The target is a PepSY domain-containing protein from Neisseria, and the sequence shown may be a single domain of it.

Target sequence: MKKLFAAATAALTLFAFTAPASAAQYITSKQAVAAAKAKVKGRVTDVDFDRDSRRPHYDVDIVSRGKKHELKVDARTGKVYSNRIDYDD

The site lies mainly on β-strands and is rich in acidic residues. One part, target R43 to F49, offers backbone hydrogen bonds, the nonpolar V44 and V47, and the carboxylates of D46 and D48. Another mixes the acidic D59, D61, E70, D86, D88 and D89 with K68, K72 and R84. The binder is a 120-residue nanobody, numbered sequentially rather than by an antibody scheme.

Starting design: QVQLVESGGGVVQPGRSLRLSCAASGFTLEFSIMGWYRQAPGKQRELVASINFSDGTINYADSVKGRFTISRDNSKNTMYLQMNSLKPEDTAVYYCAKLRRRSGDLEIYWGQGTQVTVSS

The structures and binding outcomes described here all come from computation, not from experiment. In the starting model, CDR1 pairs with the backbone of target V47 and F49, CDR2 lies by target R43 and V44, and basic residues of CDR3 meet the target's carboxylates. Each variant is made from and compared with the reference, the best design so far, which at first is the starting design.

The first variant combines S32→Q in CDR1 with S54→E in CDR2, and its predicted affinity is lower. In the reference, binder S32 only grazes target T45 and D46, while S54 hydrogen-bonds to the backbone of target V44. The variant cannot be placed reliably, so its contacts are unknown. A glutamate may suit that backbone site less well than a small hydroxyl group, but either mutation could be responsible.

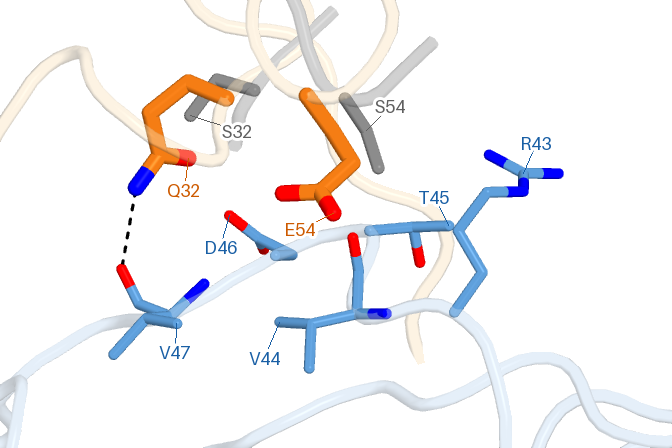
S54→E and S32→Q near target R43 to V47, with old side chains in gray, new ones in orange and target residues in blue. Each close-up shows one of several predicted models, with close polar atoms joined by dashes; some don't hold up in repeat predictions, and the text doesn't count them.

Pairing F27→I in CDR1 with R102→K in CDR3 gives a poorer predicted binder. Binder F27 rests against target D48, and R102 forms salt bridges with target D61 and E70. No dependable arrangement emerges after the change. Lysine keeps the positive charge, so the cost may lie in losing arginine's broad guanidinium group, the aromatic ring, or both.

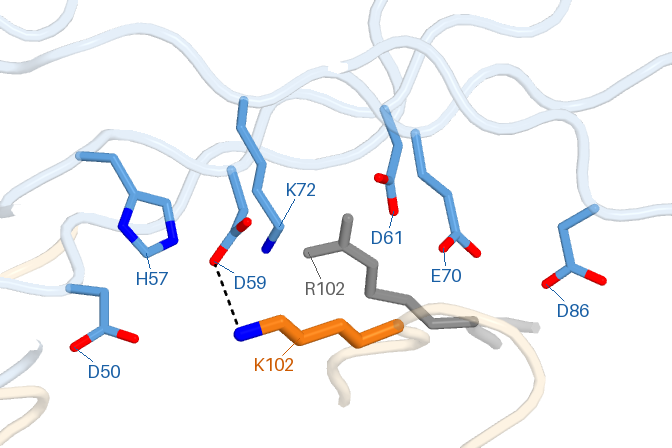
R102→K among target D59, D61, E70 and K72.

F27→Y on its own underperforms in silico. It adds only a hydroxyl to the ring that lies against target D48, yet the binder's placement becomes uncertain. The polar group may be hard to accommodate there, although the contacts do not show why.

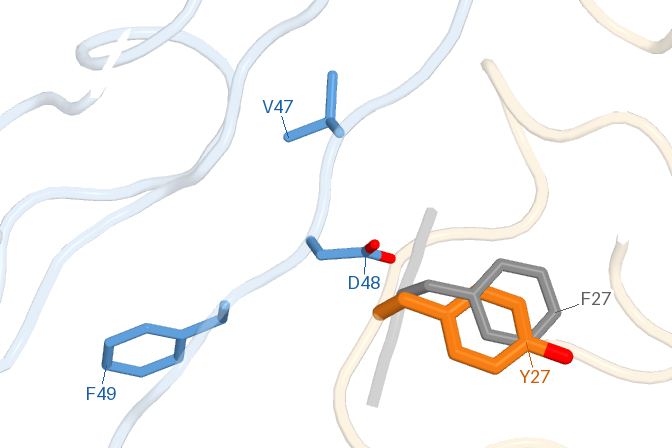
F27→Y beside target V47, D48 and F49.

With F27→V and T28→V in CDR1, predicted affinity is about the same, and the reference stays. Binder V27 makes only glancing contact with target V47 and D48. V28 keeps threonine's backbone hydrogen bond to target V47 and adds packing against target S29 and V47, while binder F31 gains packing and a backbone hydrogen bond with target D46. These gains plausibly offset the loss of the ring.

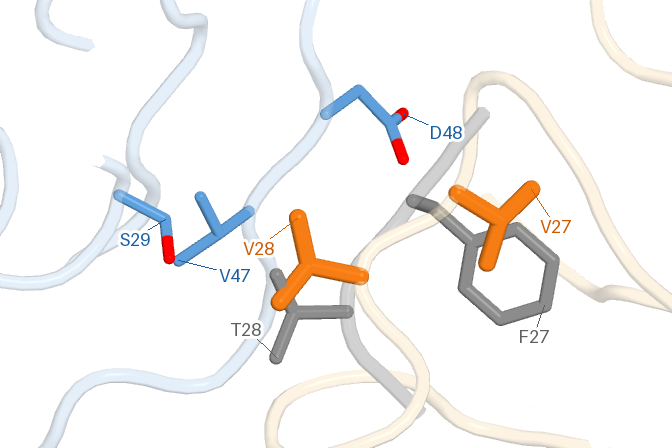
T28→V and F27→V with target S29, V47 and D48.

R102→G is predicted to diminish binding. It removes the CDR3 side chain that pairs with target D61 and E70, and the model no longer settles on a clear complex. Because the mutation stands alone, it suggests that this arginine helps hold the loop on the acidic surface, though glycine's flexibility may add to the loss.

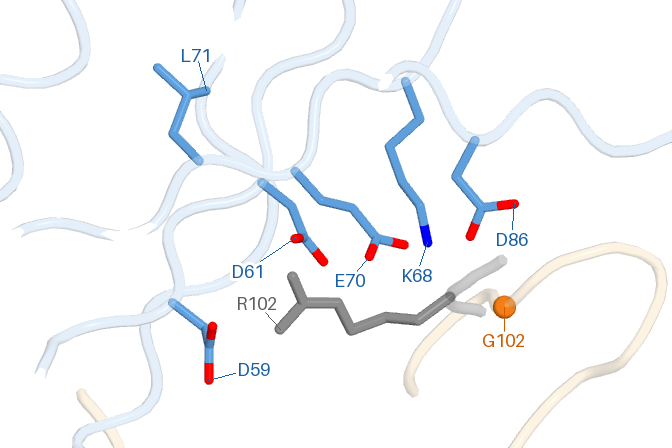
R102→G near target D59, D61, K68 and E70.

The variant carrying S54→E and R102→F comes out behind in the prediction. It gives up both the serine hydroxyl that bonds to the target V44 backbone and the charge that complements target D61 and E70. Where the new side chains sit is unresolved, but making the binder more negative seems a poor match for so acidic a site.

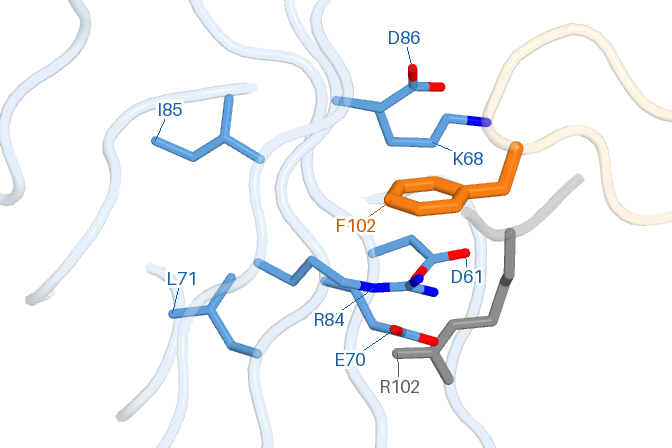
R102→F with target D61, E70, R84 and D86.

Predicted affinity is lower with S54→L in CDR2 and G104→K in CDR3. Leucine cannot reproduce serine's side-chain hydrogen bond to target V44. Binder G104 skims target D86 and D88, where a lysine might seem welcome, but there is no trustworthy structure to show a salt bridge. Added bulk at either position could be the cause.

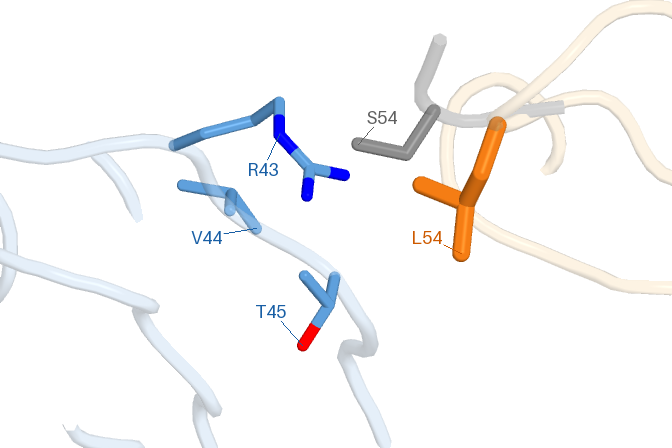
S54→L beside target R43, V44 and T45.

G26→M together with F31→Y, both in CDR1, gives a better predicted binder, which becomes the reference. Binder M26 retains the backbone hydrogen bond to target F49 and adds a side chain that lies against target R51. Y31 keeps phenylalanine's packing on target V44 and V47 and also reaches T45. Broader packing along this strand is a likely explanation, but the share of each mutation is unknown.

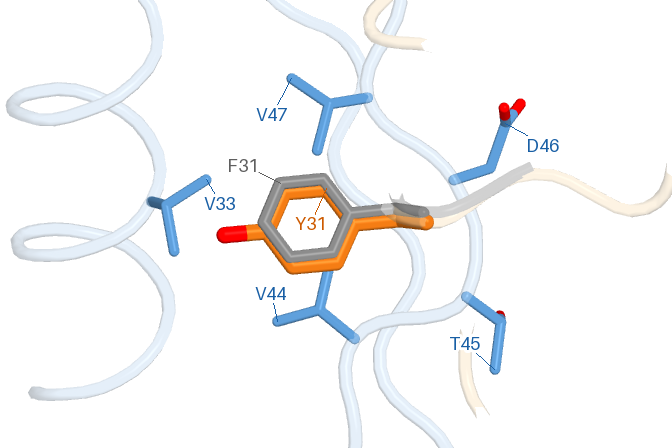
F31→Y with target V33, V44, T45 and V47.

Combining S54→Y with R101→Y in CDR3 is predicted to diminish binding greatly. In the new reference, binder S54 hydrogen-bonds to target R43 as well as the V44 backbone, and the backbone of R101 bonds to target K68. The variant has no well-defined binding mode. A large ring may crowd the serine's site, and losing the arginine may reduce attraction to the acidic surface.

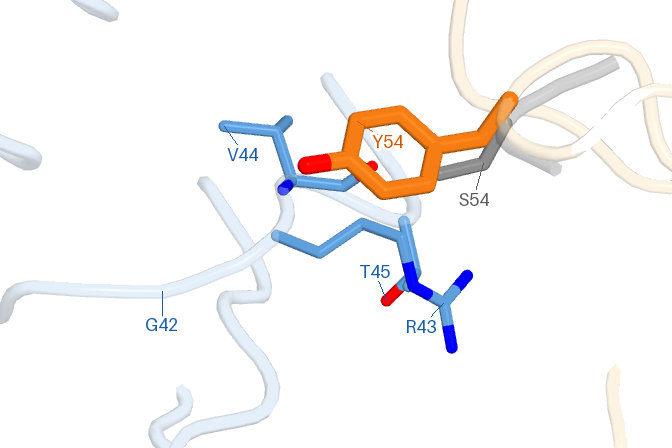
S54→Y near target G42 to T45, with the variant laid onto the earlier design's pose.

A variant with D105→R and L106→P in CDR3 outperforms the reference in silico, and both mutations are carried forward. Neither position touches the target consistently, before or after, so direct contacts do not explain the gain. Exchanging an acid for a base may improve long-range attraction, and proline may stiffen the loop in a useful shape.

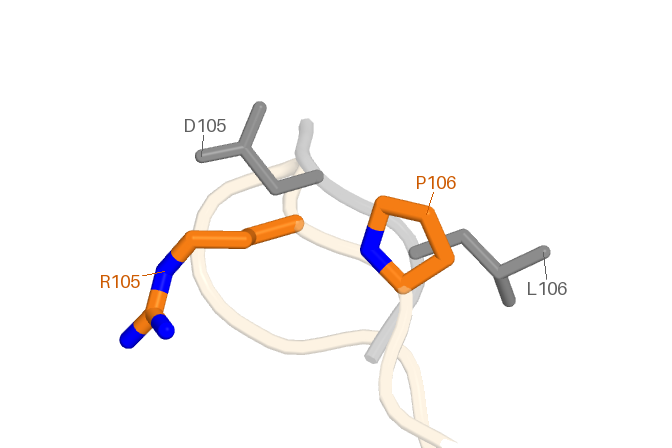
D105→R and L106→P, with no target residue close enough to be drawn.

S54→G alone yields a poorer predicted binder. The serine hydrogen-bonds to target R43 and the V44 backbone and sits against T45, whereas glycine keeps no lasting contact. Since glycine cannot crowd the site, the serine appears to contribute through its own interactions as well as through being small.

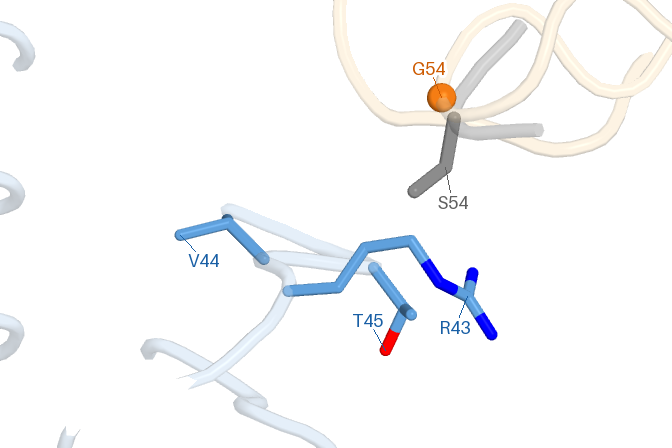
S54→G next to target R43, V44 and T45.

S103→Y in CDR3 leaves predicted affinity essentially unchanged and is not kept. The serine's backbone hydrogen-bonds to target E70 and D86. Tyrosine loses the D86 bond but keeps that to E70, lies against target E70 and R84, and hydrogen-bonds to target K72. Elsewhere, binder R102 gains a bond to the target L71 backbone, and binder S54 loses its packing on target T45. The gains and losses appear to cancel.

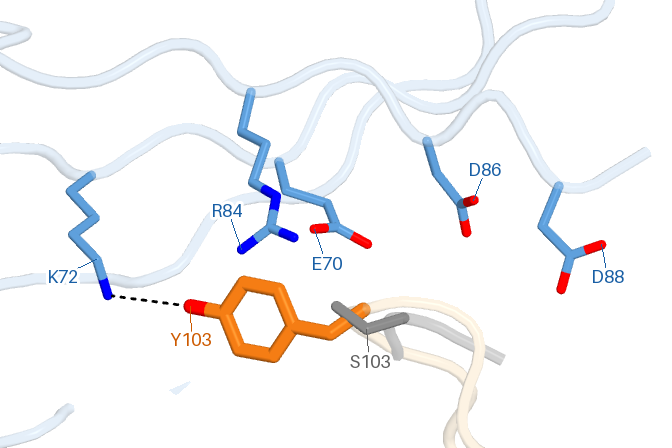
S103→Y among target E70, K72, R84 and D86.

T28→I in CDR1 is predicted to boost binding, and this variant becomes the reference. Like threonine, isoleucine packs against target V47 and pairs with its backbone, but it also reaches target S29. Both residues are β-branched and suit an extended strand, so the larger, nonpolar side chain probably improves packing without disturbing the pairing. Valine makes similar contacts in the earlier variant, where F27→V may mask a benefit.

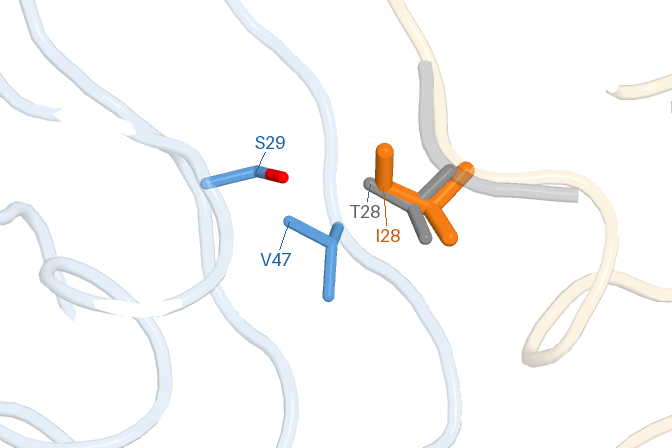
T28→I beside target S29 and V47.

With D55→E in CDR2 and S103→V in CDR3, the design comes out behind in the prediction. Binder D55 hardly reaches target R43, whereas the longer glutamate lies against it and forms a salt bridge. V103 rests on target R84 but loses the serine's hydrogen bonds with target E70, R84 and D86, and binder G104 loses its backbone bond to D86. The loss of this polar network seems to outweigh the new salt bridge.

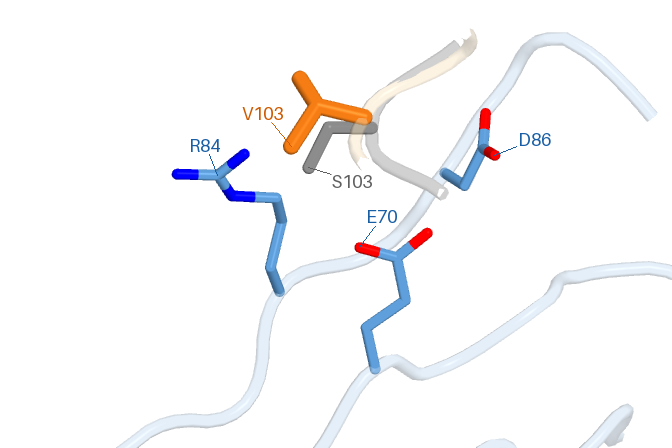
S103→V with target E70, R84 and D86.

The pair M26→G and R101→I underperforms in silico. The backbone hydrogen bonds from these positions, to target F49 and K68 respectively, both survive. What disappears is methionine's packing against target F49 and R51 and arginine's salt bridge with target D89. At least one of these side chains therefore appears to matter beyond what its backbone provides.

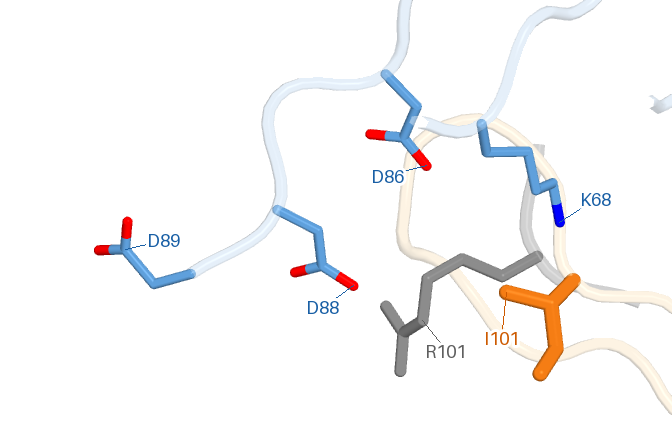
R101→I near target K68, D86, D88 and D89.

Y31→H in CDR1 makes predicted affinity much lower. Histidine sits against target V44 and V47 just as tyrosine does, so the contact partners do not account for so large a drop. A smaller, more polar ring may cover these valines less effectively and cost more to remove from water.

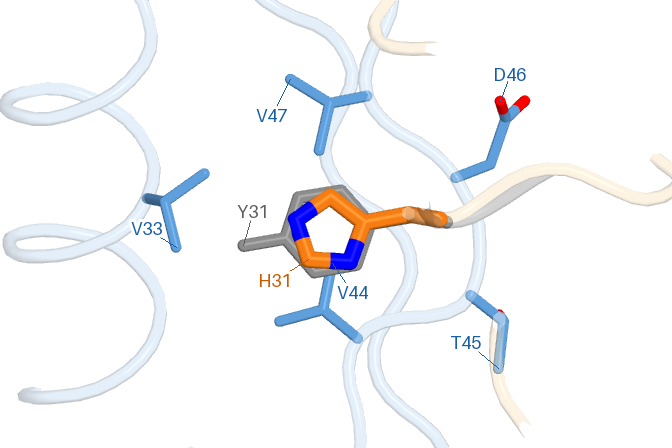
Y31→H with target V33, V44 and V47.

Y31→W combined with R101→M is a far poorer predicted binder. Tryptophan keeps the packing on target V44 and V47, extends to V33 and D46, and adds a backbone hydrogen bond with D46. M101 keeps the backbone bond to target K68 but cannot form the salt bridge with D89. Elsewhere, binder M26 loses its packing on target F49, S54 its hydrogen bond to target R43, and R102 its salt bridge with target D59. The bulky ring may shift the binder at the expense of these contacts, though its effect cannot be separated from the lost charge.

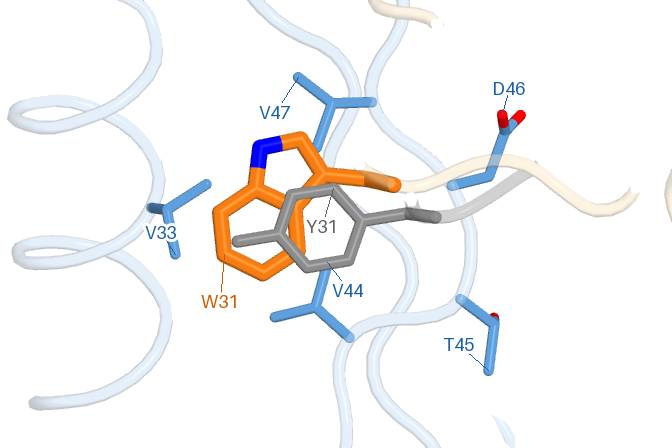
Y31→W with target V33, V44, D46 and V47.

The best design overall is the T28→I variant, which carries G26→M, T28→I, F31→Y, D105→R and L106→P. Its predicted affinity is far higher than that of the starting design, and its interface is modelled with moderate confidence.

Final design: QVQLVESGGGVVQPGRSLRLSCAASMFILEYSIMGWYRQAPGKQRELVASINFSDGTINYADSVKGRFTISRDNSKNTMYLQMNSLKPEDTAVYYCAKLRRRSGRPEIYWGQGTQVTVSS

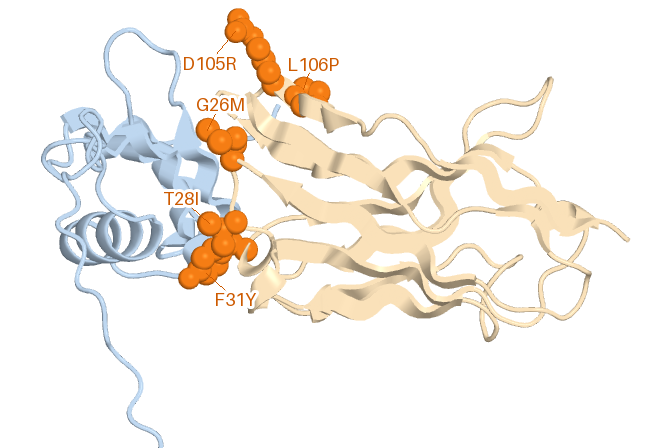
The whole final complex, with the target in pale blue, the binder in pale orange and the side chains that differ from the start as orange spheres.

The predictions favor a binder whose CDR1 pairs with the backbone of target V47 and F49 and covers that strand with largely nonpolar side chains. Isoleucine at binder position 28, against target S29 and V47, is the one gain traced to a single mutation. Methionine at 26 and tyrosine at 31 are favored as a pair, and a six-membered aromatic ring at 31 appears to suit target V44 and V47. Phenylalanine is preferred to tyrosine at binder position 27, although valine is tolerated there alongside T28→V. In CDR2, position 54 does best as serine, small and able to hydrogen-bond with target R43 and the V44 backbone.

In CDR3, the predictions favor positive charge facing the acidic surface. Binder K98 and R100, which no variant alters, pair with target D46 and D48, and R101 pairs with target D89. Binder R102 meets target D61 and E70 at the start and D59 in the final model, where it also lies close to the like charge of target K72. Position 103 appears to need hydrogen-bonding ability, which serine and tyrosine both supply, and binder R105 and P106 help as a pair without steady contact.

The changes to avoid, on these predictions, are histidine at binder position 31 and replacement of S54 or R102. Tryptophan at 31, valine at 103 and loss of R101 are also suspect, though each is seen only alongside another mutation. New contacts at one position bring no predicted gain here when they come at the cost of hydrogen bonds and salt bridges already in place.